# A minibinder against a maleylpyruvate isomerase N-terminal domain

Target, a maleylpyruvate isomerase N-terminal domain-containing protein from Corynebacterium doosanense (possibly a single domain of it): MVFQVTDWDAASSCEGWSARDVVDHLATWFPEAIGAEAVTGEPLEQWFGLVEFVRERLAENEKLVRSVLITDIFLHTWDLATSQGLSAPLDEGFAASLLRAFESTDLSADGKFAEPVPVAEGASVMDKLIAQSGRRP

Starting design, an 84-residue minibinder: SEELEELEEEFEYYAAQFLLVMLGLSRDFGPEEWEEYKEEMKRNFKDEKSRRRFARIMIENLEEFGPEFLGREDIREWLKSILE

Backbone model:
């Protein structure tokens, strides 16, 4: 199952998280999911440490990276941009793909995500995706 | 393989978007911190192709977010220098 990683619950509760908290979340769950220790450091050092860590282990972890890590990065980019009041120009094509996957899978059923949030009529694909993940657009 | 290269490029794309937003959320860093950040980014460069891809992705995102997002011409100038 694509979204069994428990860190999705943390993503749905990211209001109030600093950039440090989000980086620490990403730099912890992915290494630990593949049996390694968390990547540590100051936030930028930690982020580049994670990027190098992933790149070095990409061939062995293609599915986890493609299906979970990239999605988590994408959604957390929205979380951080939104906290600044930015209307971030995130990839709507990718958002549409994620929305289709989320709608075909009941993410809330295994307790990893909050219940989907209602959306306004005419909501954008990105807003629909955000609501489906249990976040308020 | 071709699939692995595509995945690496895809991962790097989303990682660069996150970095841009992260830099925008960071406190206003000074020239000493900027030199340290550049060194950290350079350690991430696997080869010239990867370095140029990173710079291109970062510049595209800065243009989409607008020139006033970070207020930092030095970042933009450095990224352009990588492409030369």
């Amino acid at each position: 199952m694509v979204f069994q990683v428990t860190d999705w619950d943390a993503a749905s509760s990211c209001e109030g998280w600093s950039a440090r908290d989000v980086v620490d979340h990403l730099a912890t769950w992915f290494p630990e999911a593949i049996g390694a220790e968390a990547v540590t450091g100051e936030p930028l050092e930690q982020w580049f440490g994670l990027v190098e860590f992933v790149r070095e282990r990409l061939a062995e972890n293609e599915k986890l990276v493609r299906s979970v890590l990239i999605t988590d990065i994408f959604l957390h980019t929205w979380d951080l941009a939104t906290s600044q009041g930015l209307s971030a120009p995130l990839d709507e094509g990718f958002a549409a793909s994620l929305l289709r996957a989320f709608e075909s899978t009941d993410l809330s059923a295994d307790g990893k995500f909050a219940e989907p949030v209602p959306v306004a009529e005419g909501a954008s694909v990105m807003d629909k995706l955000i609501a489906q993940s249990g976040r308020r657009p | 393989s071709e699939e692995l290269e595509e995945l690496e490029e895809e991962f790097e794309y989303y990682a660069a978007q996150f970095l841009l937003v992260m830099l925008g959320l960071s406190r206003d860093f000074g020239p000493e911190e900027w030199e340290e950040y550049k060194e950290e980014m350079k350690r991430n460069f696997k080869d010239e192709k990867s370095r140029r891809r990173f710079a291109r992705i970062m510049i595209e995102n800065l243009e989409e977010f607008g020139p006033e997002f970070l207020g930092r011409e030095d970042i933009r100038e450095w990224l352009k220098s990588i492409l030369e």

The site is a largely hydrophobic groove between target helices, lined by Val23, Trp47, Val51, Ile70, Ile73 and Leu80. The binder lays helix 1 along it. Binder helix 2 covers target Leu44 and Phe48 on one side, while binder residues 64, 65 and 69 meet the target loop around Pro89 on the other.

All structures and outcomes here come from computation and remain unverified by experiment. Each mutant is built on, and compared with, the best design so far, called the working design.

## Helix 1 and the Pro89 loop

Compared with the starting design, the binder carrying A15N shows no real change in predicted affinity. Binder Ala15, midway along helix 1, packs against target Trp47 and hydrogen-bonds to it through the backbone. Asn15 also hydrogen-bonds to Trp47 and reaches target Val51, while binder Phe11 loses target Leu69. The site appears to accept a small polar side chain without rewarding it, and Ala15 stays.

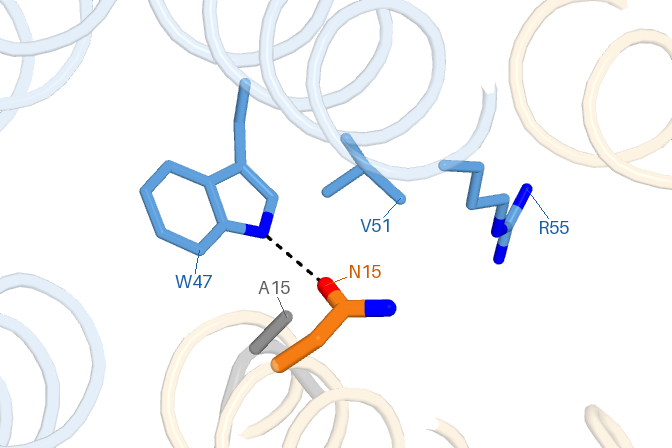
A15N beside target Trp47, Val51 and Arg55, with the old side chain in gray, the new one in orange and target residues in blue. Dashes in these pictures mark polar contacts in a single prediction; some don't hold up in repeat predictions, and the text doesn't count them.

E10V is predicted to be neutral for binding. Binder Glu10 rests against target Ile70, which the shorter Val10 only grazes, and binder Phe18 and Leu19 lose touch with target Ile73 and Trp47, respectively. Valine may be too short for its hydrophobicity to pay off here. The mutation is not kept.

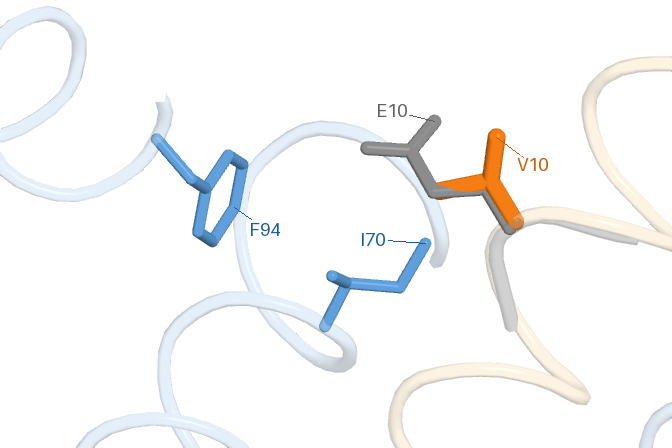
E10V with target Ile70 and Phe94.

With A15L and E64F together, the modelled association deteriorates. Binder Leu15 packs on target Trp47 and Val51 but lacks alanine's backbone hydrogen bond. Phe64, in binder helix 3, lies on target Pro89 much as the glutamate does. The missing bond could matter, as could an aromatic ring that finds no new partner, but the two effects cannot be separated. Both mutations are dropped.

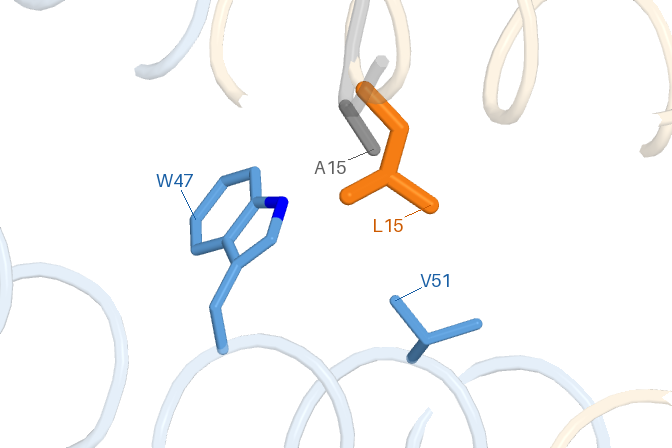
A15L next to target Trp47 and Val51.

For E64N alone, the computed result is tighter binding. Binder Glu64 packs on target Pro89, whereas Asn64 hardly reaches it, and binder Phe18 loses target Ile73. The contacts do not explain the gain, though they suggest that neither a negative charge nor close packing is needed at position 64. E64N enters the working design.

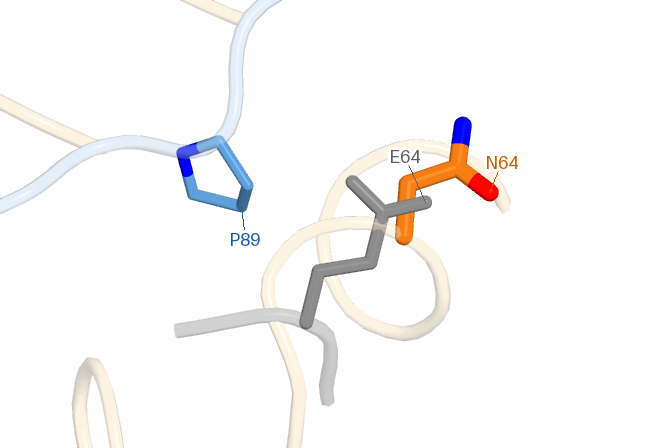
E64N near target Pro89.

Relative to this working design, the binder carrying Y37W and F65Y shows a loss of predicted affinity. In binder helix 2, Trp37 extends the tyrosine's contact with target Leu44 to Phe3 and Phe48. Binder Phe65 spans target Ala88, Pro89 and Leu90, but Tyr65 keeps only Pro89. The added hydroxyl may suit this nonpolar stretch poorly, although the tryptophan could also be responsible. Neither is kept.

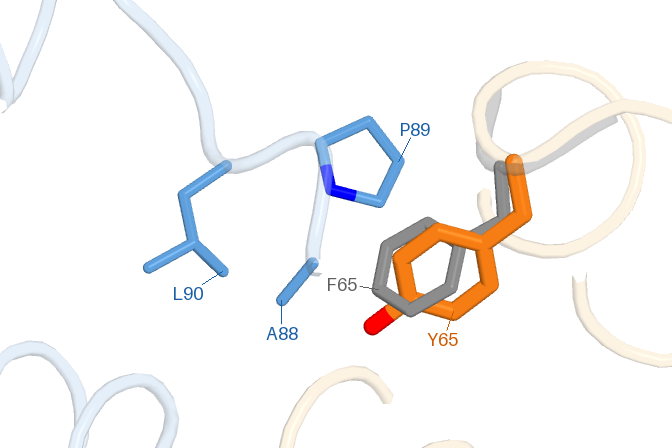
F65Y against target Ala88, Pro89 and Leu90.

For modelled binding, A15R is neutral. Binder Arg15 retains alanine's packing and backbone hydrogen bond with target Trp47 and adds Val51, but brings a positive charge close to target Arg55. Binder Phe11 also loses target Leu69 and Ile70. Gains and costs may cancel, as they seem to with asparagine, and Ala15 again stays.

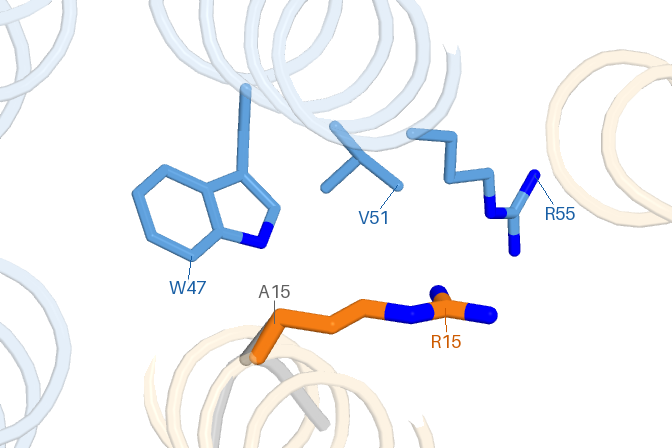
A15R among target Trp47, Val51 and Arg55.

## The groove and its rims

With L7D and Y37H, the predicted association deteriorates sharply, and the binder cannot be placed on the target with confidence. In the working design, binder Leu7 sits against target Leu58, Glu62, Val65 and Arg66, and binder Tyr37 covers target Leu44. Aspartate would remove nonpolar packing and put a negative charge near Glu62, while histidine would offer Leu44 a smaller, more polar ring. Either could contribute, and both are discarded.

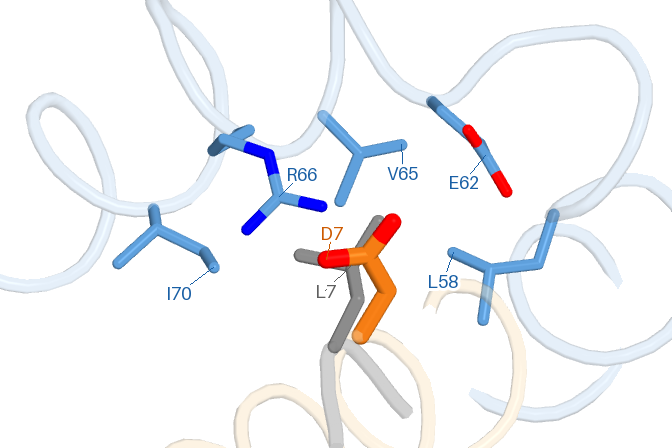
L7D, with the mutant laid onto the earlier design's pose, beside target Leu58, Glu62, Val65, Arg66 and Ile70.

Modelling F11Y gives weaker binding. Binder Phe11 occupies a pocket formed by target Val51, Val54, Val65, Leu69, Ile70 and Ile73, and Tyr11 touches the same residues. None of these side chains can hydrogen-bond to a hydroxyl, so the likely cost is burying a polar group without a partner. Phe11 is retained.

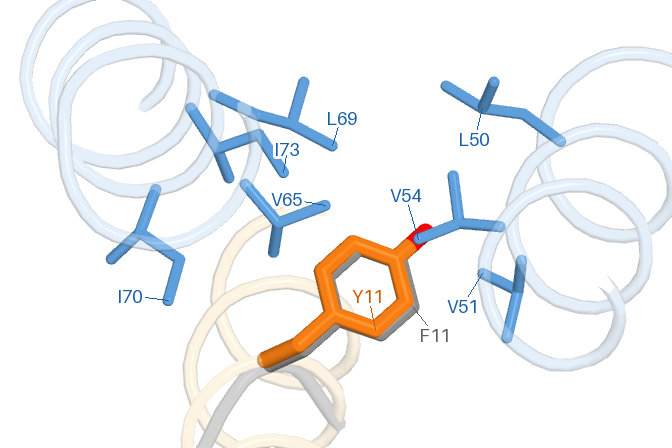
F11Y surrounded by target Leu50, Val51, Val54, Val65, Leu69, Ile70 and Ile73.

Against the working design, the binder carrying F69M shows lower computed affinity. Phe69, in binder helix 4, packs on target Leu86 and Ala88, while Met69 holds only Leu86. A flat, rigid ring probably covers this loop better than a flexible chain does, and the phenylalanine stays.

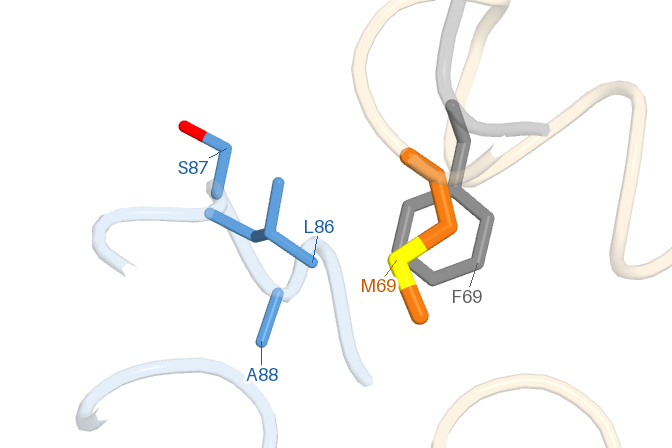
F69M at target Leu86, Ser87 and Ala88.

The pair M22F and L23Y is predicted to be detrimental to binding. Binder Met22, late in helix 1, fits among target Trp8, Val23, Pro43, Leu44 and Trp47. Phe22 gains Ala19 but gives up both tryptophans, and binder Tyr23 only brushes target Leu44, as the leucine does. A rigid ring may fit this recess less well than methionine, although its effect is not isolated. The pair is dropped.

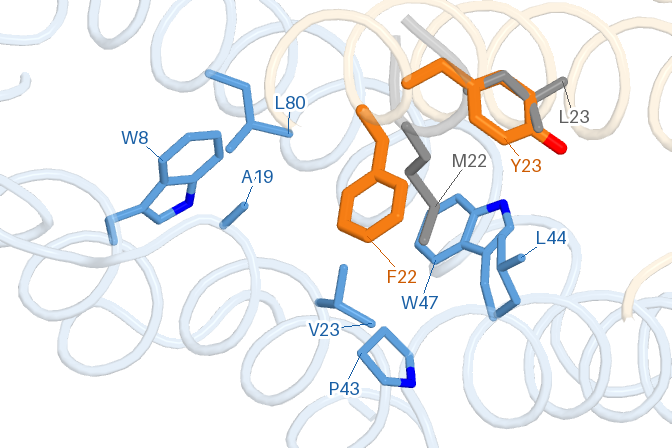
M22F and L23Y with target Trp8, Ala19, Val23, Pro43, Leu44, Trp47 and Leu80.

With Y14W and F65A, association seems to deteriorate in the model. Binder Trp14 keeps the tyrosine's packing on target Ile70, Phe74 and Phe94 and adds Asp91. Binder Ala65 retains target Pro89 but loses Ala88 and Leu90, as Tyr65 does. That shared loss suggests a preference for phenylalanine at 65, though it has changed only alongside another mutation. Neither mutation carries forward.

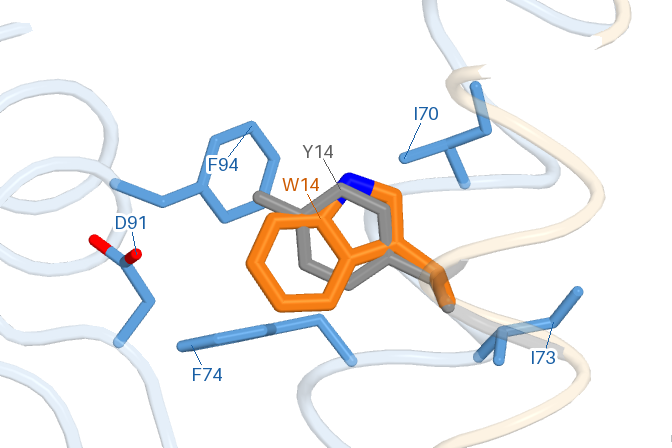
Y14W with target Ile70, Ile73, Phe74, Asp91 and Phe94.

The computed outcome for S26Y is weaker binding. Ser26, in the loop after binder helix 1, scarcely meets target Trp8. Tyr26 packs on target Val5, Trp8 and Leu44 and hydrogen-bonds to Trp8, so the contacts alone do not account for the decline. A bulky ring might strain the binder loop, and the serine is kept.

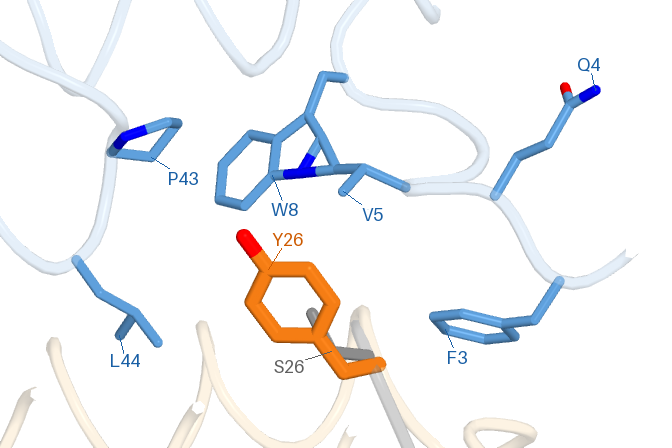
S26Y beside target Phe3, Gln4, Val5, Trp8, Pro43 and Leu44.

Compared with the working design, the binder carrying E36Q and F69H loses predicted affinity. Position 36 in binder helix 2 has no lasting target contact as either residue. Binder His69 trades the phenylalanine's packing on target Leu86 and Ala88 for a hydrogen bond to the Ser87 backbone. Since Met69 also loses Ala88 and fares worse, reduced nonpolar cover is the likelier cause. Both mutations are set aside.

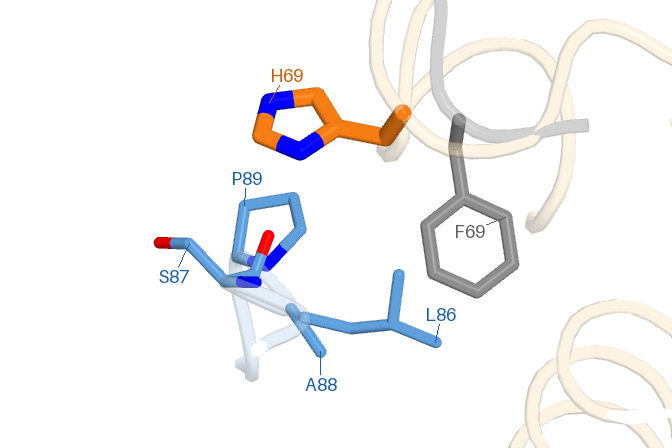
F69H along target Leu86, Ser87, Ala88 and Pro89.

## Around Phe74, Trp47 and Phe48

Y14H combined with S50F is predicted to benefit binding. Binder His14 preserves the tyrosine's packing on target Ile70, Phe74 and Phe94 with a smaller ring. In binder helix 3, Ser50 has no steady target contact, whereas Phe50 lies on target Val51 and Arg55. Nearby binder Phe45 now packs on target Phe48, Val51 and Glu52, while binder Ala15 loses its packing on Trp47. The new aromatic patch is a plausible source of the gain, but neither mutation is tested alone. Both join E64N in the working design.

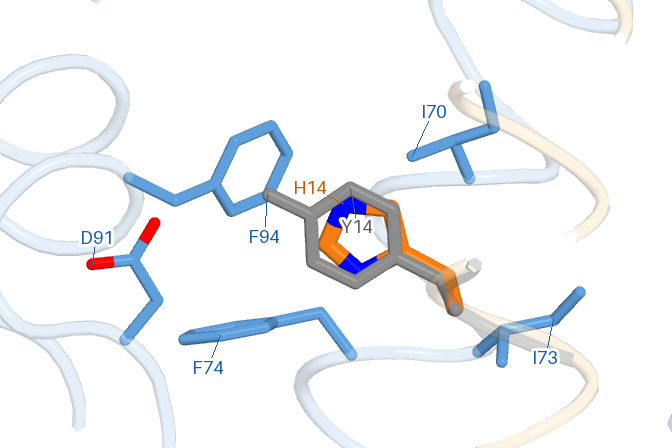
Y14H with target Ile70, Ile73, Phe74, Asp91 and Phe94.

With E2M and E40I, the modelled association seems to hold. Binder position 2 stays clear of the target. In binder helix 2, Ile40 keeps the glutamate's packing on target Glu45 and Phe48 and removes the like-charge pairing with Glu45. Any relief may be offset as binder Leu23 and Glu68 lose target Leu44 and Leu86, respectively. The working design is unchanged.

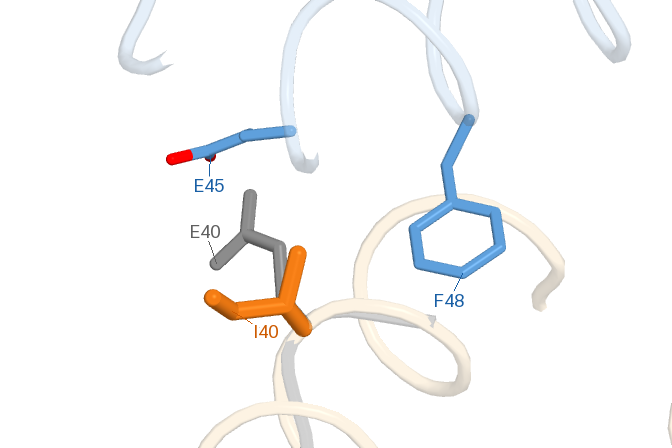
E40I next to target Glu45 and Phe48.

For M22L, the calculation gives much weaker binding. Binder Met22 touches target Val23, Pro43, Leu44 and Trp47, but Leu22 reaches only Val23. Binder Phe45 also slips off target Val51 and Glu52. Leucine and phenylalanine both lose Trp47 from this position, which suggests that the recess needs methionine's long, unbranched chain as well as its hydrophobicity. Met22 stays.

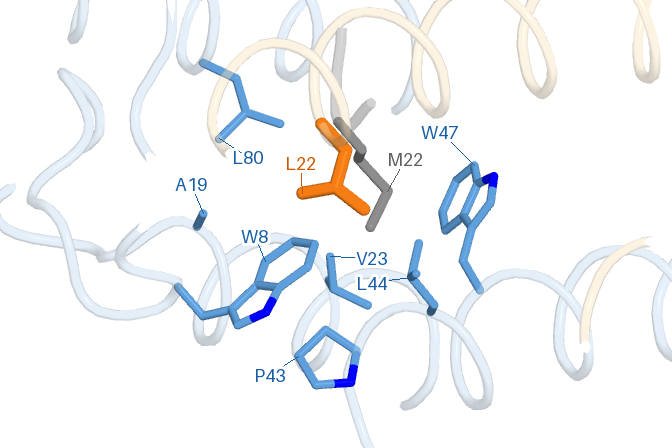
M22L among target Trp8, Ala19, Val23, Pro43, Leu44, Trp47 and Leu80.

Relative to the working design, the binder carrying F18I and F45I shows a large loss of predicted affinity. Binder Phe18 fills the center of the groove. Ile18 keeps target Trp47, Ile73, Thr77 and Leu80 but no longer reaches Val22, Val23, Leu26 or His76. Binder Ile45 gives up the phenylalanine's packing on target Phe48, Val51 and Glu52. Isoleucine looks too small in both places, though the blame cannot be divided, and both rings are retained.

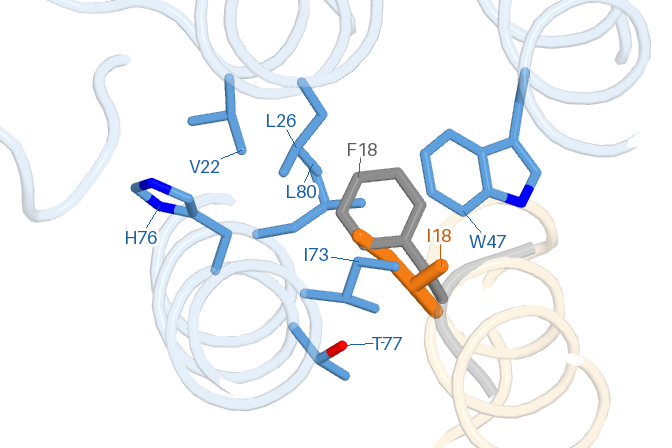
F18I with target Val22, Leu26, Trp47, Ile73, His76, Thr77 and Leu80.

M41L is predicted to be strongly detrimental to binding. Met41, in binder helix 2, packs on target Phe48, and Leu41 touches both Phe48 and Leu44. Meanwhile, binder Met22 loses target Val23 and binder Leu23 loses target Leu44. The branched side chain may disturb how helices 1 and 2 sit together, but these small shifts do not explain so large a drop. The mutation is not kept.

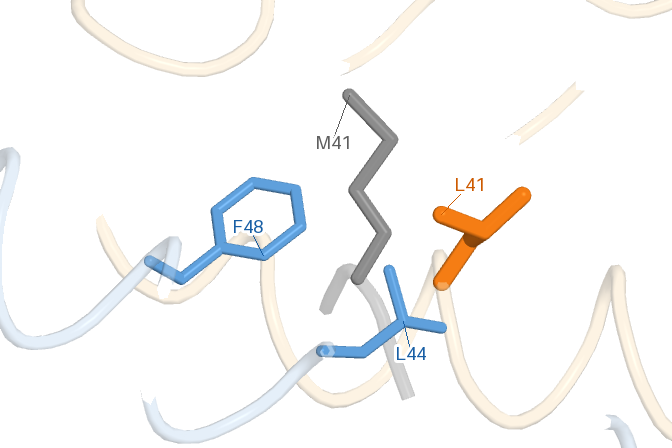
M41L at target Leu44 and Phe48, with the old binder laid onto the new pose.

## What the target wants from a binder

The best design overall carries Y14H, S50F and E64N. It is predicted to bind far better than the starting design, with a confidently modelled interface.

Final design: SEELEELEEEFEYHAAQFLLVMLGLSRDFGPEEWEEYKEEMKRNFKDEKFRRRFARIMIENLENFGPEFLGREDIREWLKSILE

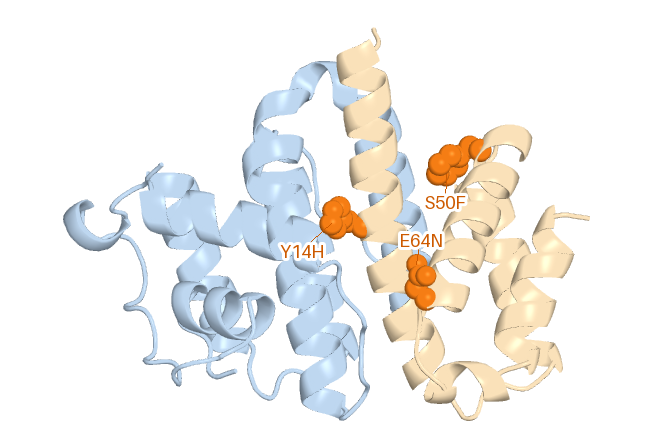
The whole final complex, with the target in pale blue, the binder in pale orange and side chains that differ from the start as orange spheres.

The predictions favor a closely fitted hydrophobic face on binder helix 1: phenylalanine at 11 in the aliphatic pocket and methionine at 22 reaching toward target Trp47. Binder Leu7 and the central Phe18 also appear to carry the interface, though each is changed only as part of a pair. Binder Glu8 and Glu12 add salt bridges to target Arg55.

On the flanks, the predictions favor binder Met41 on target Phe48, binder Phe45 and Phe50 around target Val51, and binder Phe65 and Phe69 on the Pro89 loop. They also favor binder Asn64 over glutamate and, together with Phe50, histidine at 14. Binder positions 10, 15 and 40 tolerate some change.

The changes to avoid, in these models, are a hydroxyl in the Phe11 pocket, leucine in place of Met22 or Met41, tyrosine at 26, and reduced nonpolar cover of the Pro89 loop. A side chain that touches more of the target does not necessarily improve predicted binding.